A binder for this site on a TlpA family protein disulfide reductase from a Chitinophagaceae bacterium faces a mixed chemical problem. The surface is mostly loop, with aromatic and aliphatic side chains close to charged ones, so a partner has to cover greasy groups without stranding the polar groups beside them. The binder here is a nanobody, with residues numbered sequentially along each chain and not by an antibody scheme. All structures and outcomes below are computed, not measured, and real binding may differ.

Target sequence: MGNPVSLADFKGKYVLLDFWASWCVPCRAENPNIVKAFRTYKDKGFTVLGVALERPDDKQLWMDAIHKDQLTWTQVSDFKFWNNDVAKLYGIAAVPQNFLIDPNGKIIEKNIKGEELEKMLTELFVN

Starting nanobody: QVQLVESGGGLVQAGGSLRLSCAASGFTISGYRMYWYRQAPGKEREWVAAISIDGGSTRYADSVKGRFTISRDNAKNTVYLQMNSLKPEDTAVYYCNVLDSRRASPSGDYWGQGTQVTVSA

Here is the predicted structure of the unmutated complex.
Amino acid sequence: MGNPVSLADFKGKYVLLDFWASWCVPCRAENPNIVKAFRTYKDKGFTVLGVALERPDDKQLWMDAIHKDQLTWTQVSDFKFWNNDVAKLYGIAAVPQNFLIDPNGKIIEKNIKGEELEKMLTELFVN
Amino acid sequence: QVQLVESGGGLVQAGGSLRLSCAASGFTISGYRMYWYRQAPGKEREWVAAISIDGGSTRYADSVKGRFTISRDNAKNTVYLQMNSLKPEDTAVYYCNVLDSRRASPSGDYWGQGTQVTVSA
Repeated sequence: MGNPVSLADFKGKYVLLDFWASWCVPCRAENPNIVKAFRTYKDKGFTVLGVALERPDDKQLWMDAIHKDQLTWTQVSDFKFWNNDVAKLYGIAAVPQNFLIDPNGKIIEKNIKGEELEKMLTELFVN
Repeated sequence: QVQLVESGGGLVQAGGSLRLSCAASGFTISGYRMYWYRQAPGKEREWVAAISIDGGSTRYADSVKGRFTISRDNAKNTVYLQMNSLKPEDTAVYYCNVLDSRRASPSGDYWGQGTQVTVSA
């Protein structure tokens, strides 16, 4: 996609902005947790935006990883690897990293993984 | 320290075959995406083949598809590039590459010294 996908496109939803890569082992290990969260809460005002730090030559392997890991939410990459424009805007120097963004566009949590992700989302959507 | 050492290059006539090896040290190649690249004189380095971290999925540049095969032997910590039906256009220095997927940061991109492949008409 390389289009200017802005967070304004997700206004009114909680967004997990997920910086990852198909070649990144700890990113791949976290993906099942994000899939579970997405499937549980996607109809309750939650979504994910995946920003992948891929080489130009990794496009097919990136799409393979999306399919294998069942990452059915919006996925973007400009194929600039560590020079990815969105990653630079958010100061990303390593992956995985994420930001939880509230319906008004405010960053409310950073780097939530595993059980902490599920716990946080339960608290947000039960309360 | 991560080190990649390519070997198996040489001079071969068109239609011939070569097998390149990339011996890895300082890490275990299992679970890492491994790549072959090449660079012909006066040209940009170009991707040739990749083998995935998830059990041997392989991808190839269109120019080598059907002729080249990437493989790995995790017990020998070595990646191979089998090159068949070689053409003069395949003449290049061939490089092995790995991304350190455990420390996914800009400093985790490692390259070998390269091995020369020359294909005569």

The mutant p.Arg102Tyr, in CDR3, ranks higher than the starting design and becomes the current lead. With Arg102 the nanobody has no dependable placement on the target, whereas Tyr102 rests against the target's Val25. A broad, neutral ring plausibly covers this hydrophobic helix residue better than a flexible, charged chain can.

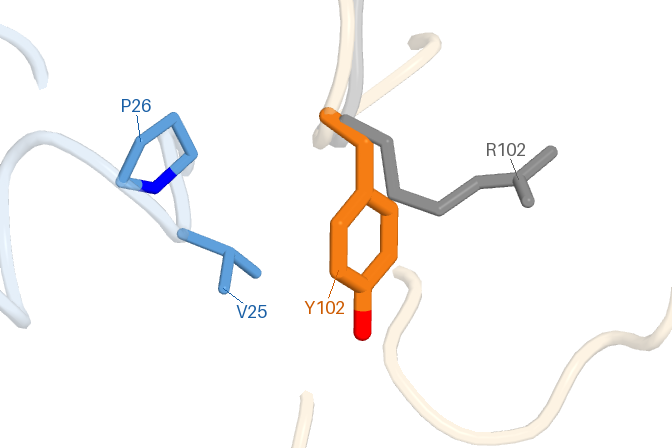
The p.Arg102Tyr swap beside target Val25 and Pro26, with the old side chain gray, the new one orange and target residues blue. These views use one predicted model apiece and draw its polar contacts as dashes; the text goes by what most predictions agree on, which may be fewer bonds.

Also in CDR3, p.Gly108Tyr is disfavored by the calculation, and the lead stays. Gly108 has no persistent contact with the target, and with tyrosine there the modelled complex becomes uncertain. No lost contact at this position explains the result.

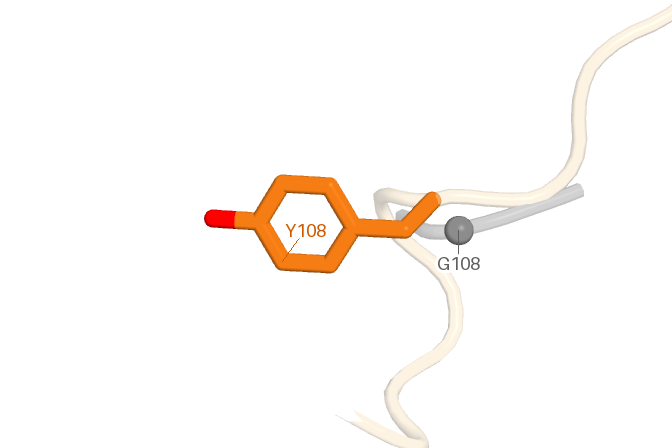
The p.Gly108Tyr swap, with no target residue near enough to draw.

The CDR3 swap p.Ser101Met is predicted to bind far more weakly and is dropped. Ser101 hydrogen bonds to the backbone of target Trp23, forms a backbone-to-backbone hydrogen bond with Val25, and lies against that valine. The methionine mutant has no reliable binding geometry. Its longer chain lacks a hydroxyl and may not fit where the two backbones come so close.

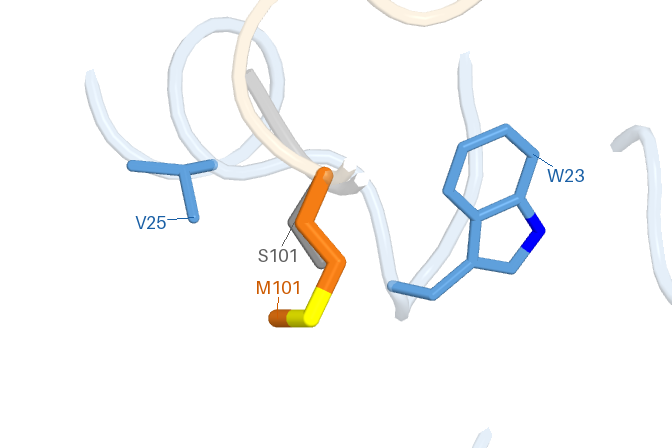
The p.Ser101Met swap with target Trp23 and Val25.

In CDR1, p.Met34Ser is superior by the score and takes over as the current lead. Neither methionine nor serine holds a steady contact with the target. Elsewhere, the nanobody's framework Tyr37 gains a hydrogen bond to target Arg55, while its Arg33 stops leaning on target Ser22. Position 34 usually points into a nanobody's core, so the smaller residue may act indirectly, shifting how its neighbors are presented.

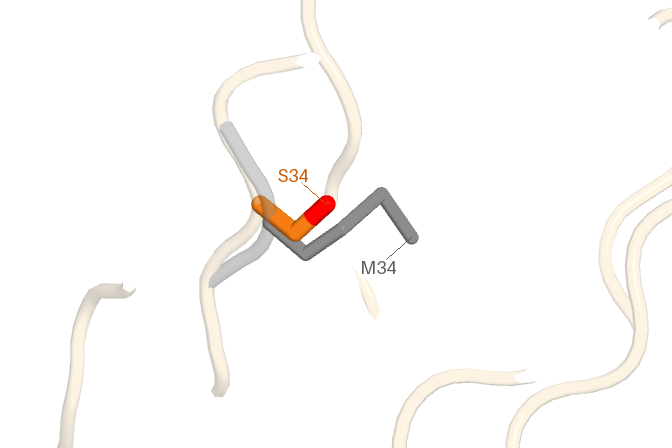
The p.Met34Ser swap, with no target residue within drawing range.

Next door, p.Arg33Asn ranks lower and is not kept. Arg33 forms a salt bridge with target Asp58, hydrogen bonds to Ser22 and its backbone, and lies along Trp23 and Leu61. Asn33 only grazes Trp23. The nanobody's Tyr35 also loses its packing against Arg55, and its Ile53 draws away from Trp23. Asparagine is polar, but it probably lacks both the reach and the charge to do arginine's work.

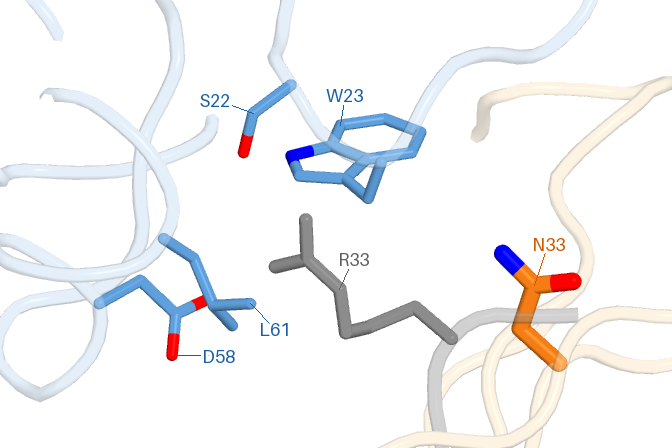
The p.Arg33Asn swap among target Ser22, Trp23, Asp58 and Leu61.

The calculation strongly disfavors p.Ser101Phe, which leaves the lead unchanged. The serine's hydrogen bonds to the backbone of target Trp23 and Val25 give way to a complex that cannot be placed with confidence. A ring might seem a good match for those hydrophobic residues, but the position appears to need a small polar group.

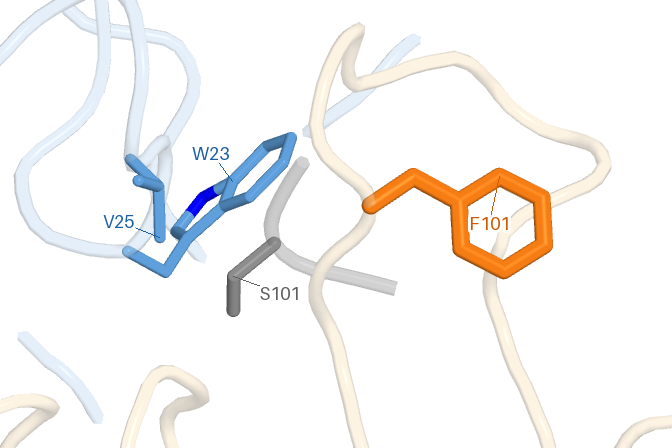
The p.Ser101Phe swap next to target Trp23 and Val25.

In CDR2, p.Ser57Lys is inferior by the score and is set aside. Ser57 brushes target Leu61 and Asp64, while Lys57 finds no lasting partner, even with that acid in the area. The nanobody's Arg59 gains a salt bridge with target Asp58 and a hydrogen bond to the backbone of Asp57. However, Arg33 loses a hydrogen bond to Ser22, and Ile53 comes away from Trp23 and Val25. The new polar contacts apparently do not repay these losses.

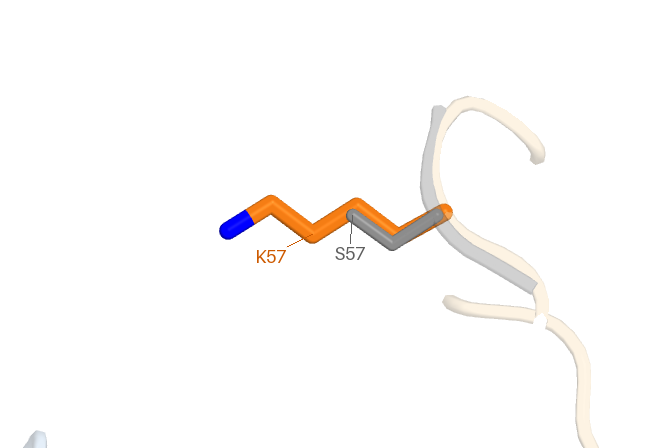
The p.Ser57Lys swap, with the old binder laid onto the new pose and no target residue close enough to draw.

The CDR3 mutant p.Leu99Tyr ranks far lower and is discarded. Leu99 nestles against target Trp23, Arg55 and Phe81, whereas the tyrosine version has no convincing docked position. A compact, branched side chain may fill the space among these large residues in a way that a rigid ring cannot.

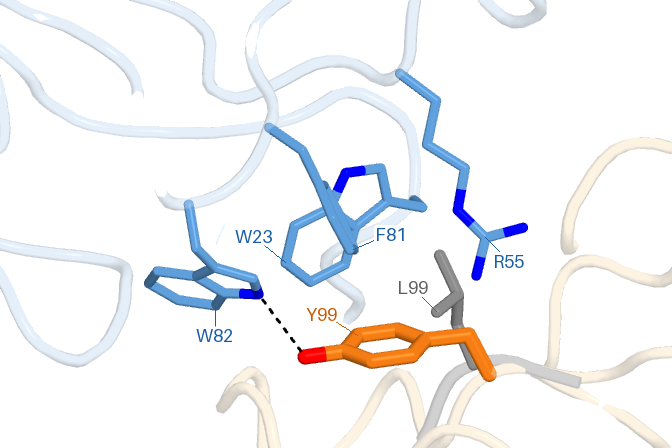
The p.Leu99Tyr swap with target Trp23, Arg55, Phe81 and Trp82.

With p.Ser101Lys, predicted binding is much weaker, and serine stays. The hydrogen bonds to the backbone of target Trp23 and Val25 are again replaced by an unresolved interface. Lysine can donate hydrogen bonds, but its amine is probably too far out along the chain to stand in for the hydroxyl.

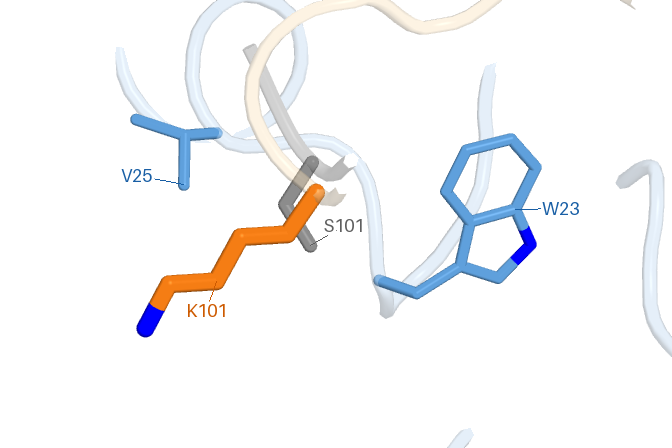
The p.Ser101Lys swap beside target Trp23 and Val25.

The mutant p.Ser101Arg is far inferior by the score and is not carried forward. It too trades the backbone contacts at target Trp23 and Val25 for an uncertain complex. Hydrophobic, aromatic and cationic replacements all behave alike here, which points to their greater size, or the missing hydroxyl, as the shared problem.

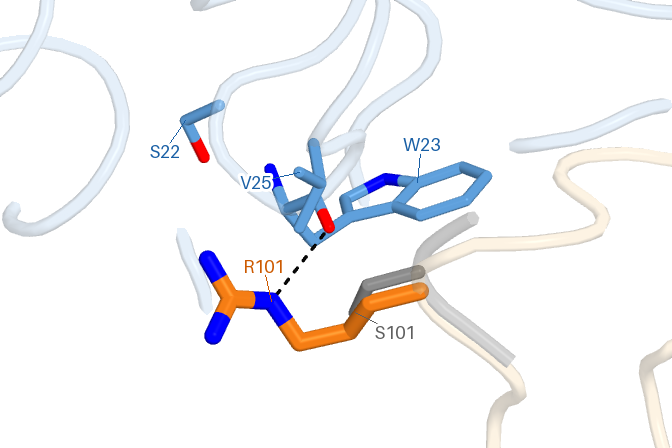
The p.Ser101Arg swap near target Ser22, Trp23 and Val25.

In CDR1, p.Gly31Asp is strongly disfavored by the calculation, so glycine remains. Gly31 just skims target Val25, and Asp31 makes no sustained contact. So small a change in contacts does not account for so large a drop.

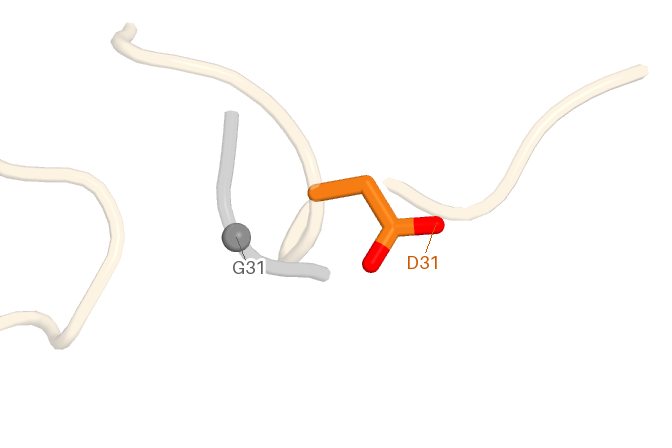
The p.Gly31Asp swap, with no target residue near enough to appear.

The swap p.Leu99Phe is predicted to bind far more weakly, and the lead holds. Leucine's fit against target Trp23, Arg55 and Phe81 is gone, with no trustworthy arrangement in its place. Since phenylalanine fares as tyrosine does, the likely difficulty is the bulk and shape of the ring, not the hydroxyl.

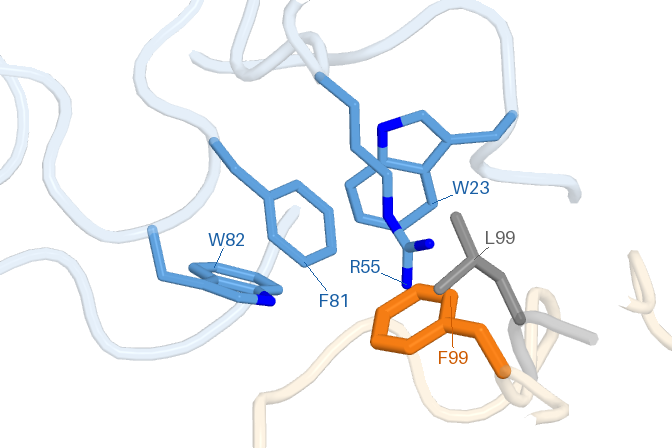
The p.Leu99Phe swap among target Trp23, Arg55, Phe81 and Trp82.

The mutant p.Gly31Leu ranks much lower and is left behind. Leucine does not turn glycine's light touch on target Val25 into steady packing, although the nanobody's Arg33 regains its packing against Ser22. With acidic and hydrophobic replacements both disfavored, CDR1 may depend on glycine's small size or backbone freedom.

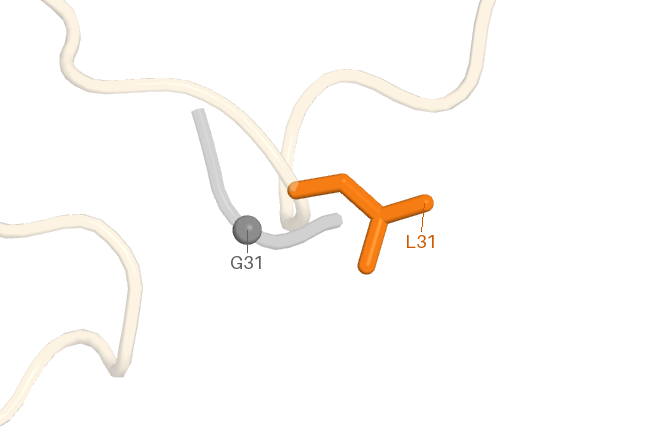
The p.Gly31Leu swap, with no target residue close enough to show.

Made on the lead that carries Ser34, p.Gly108Tyr is favored by the calculation and becomes the current lead. Neither residue at 108 engages the target steadily, and the nanobody's Arg33 loses a hydrogen bond to Ser22 along with its packing against Trp23 and Leu61. The contacts therefore do not explain the gain. The same swap is disfavored alongside Met34, so its effect seems to depend on the background, perhaps through the shape of CDR3.

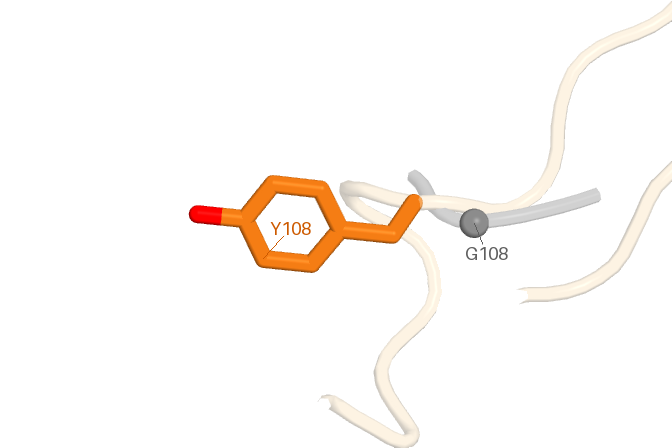
The p.Gly108Tyr swap, with no target residue in drawing range.

In CDR3, p.Tyr102His ranks far lower, and tyrosine is retained. His102 still sits against target Val25, and the nanobody's Arg33 even recovers its packing with Trp23. The contact pattern alone does not explain the drop, but the smaller, more polar ring may shield the valine less well.

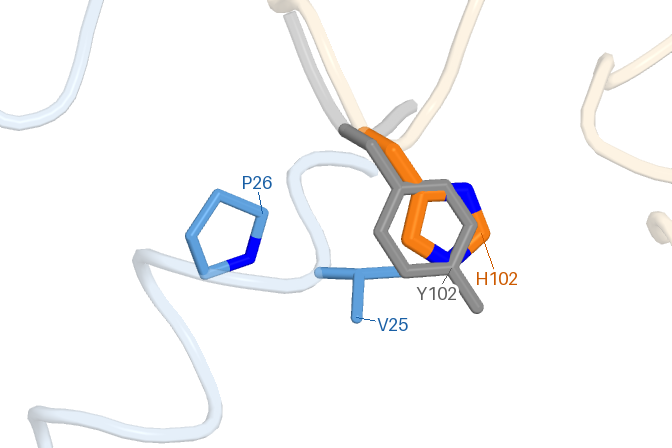
The p.Tyr102His swap beside target Val25 and Pro26.

The best design overall carries p.Met34Ser, p.Arg102Tyr and p.Gly108Tyr. It ranks far higher than the start, and its predicted interface is moderately confident.

Final nanobody: QVQLVESGGGLVQAGGSLRLSCAASGFTISGYRSYWYRQAPGKEREWVAAISIDGGSTRYADSVKGRFTISRDNAKNTVYLQMNSLKPEDTAVYYCNVLDSYRASPSYDYWGQGTQVTVSA

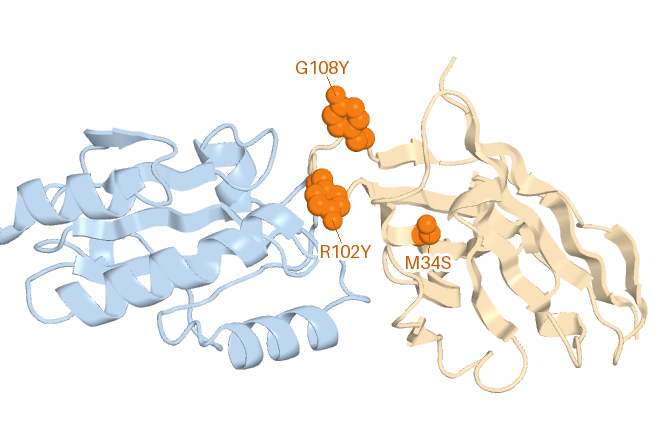
The whole final complex, with the target pale blue, the binder pale orange and the side chains that differ from the start as orange spheres.

For this target, the predictions favor a CDR3 that fits closely against the hydrophobic residues and their backbone. That means a branched Leu99 against target Trp23 and Phe81, a small Ser101 hydrogen bonding to the backbone of Trp23 and Val25, and a broad Tyr102 ring over Val25. In the final model, though untested by swaps, the nanobody's Ala104 meets Trp23, Cys24 and Val95 and pairs with the Val95 backbone, while Ser105 rests on Ala94 and Pro106 on Trp82.

The target's charged loop is matched by opposite charges and hydrogen bonds. The nanobody's Arg33 and Arg59 form salt bridges with Asp58, and its Asp109 forms one with Arg55. Its Tyr35, Tyr37 and Asn97 add hydrogen bonds to this loop, and Trp47 lies against Asp57. Away from direct contact, the predictions favor Ser34 and, in its company, Tyr108. They argue against bulky side chains at binder position 101, aromatic rings at 99, arginine or histidine at 102, asparagine at 33, lysine at 57, and aspartate or leucine in place of Gly31.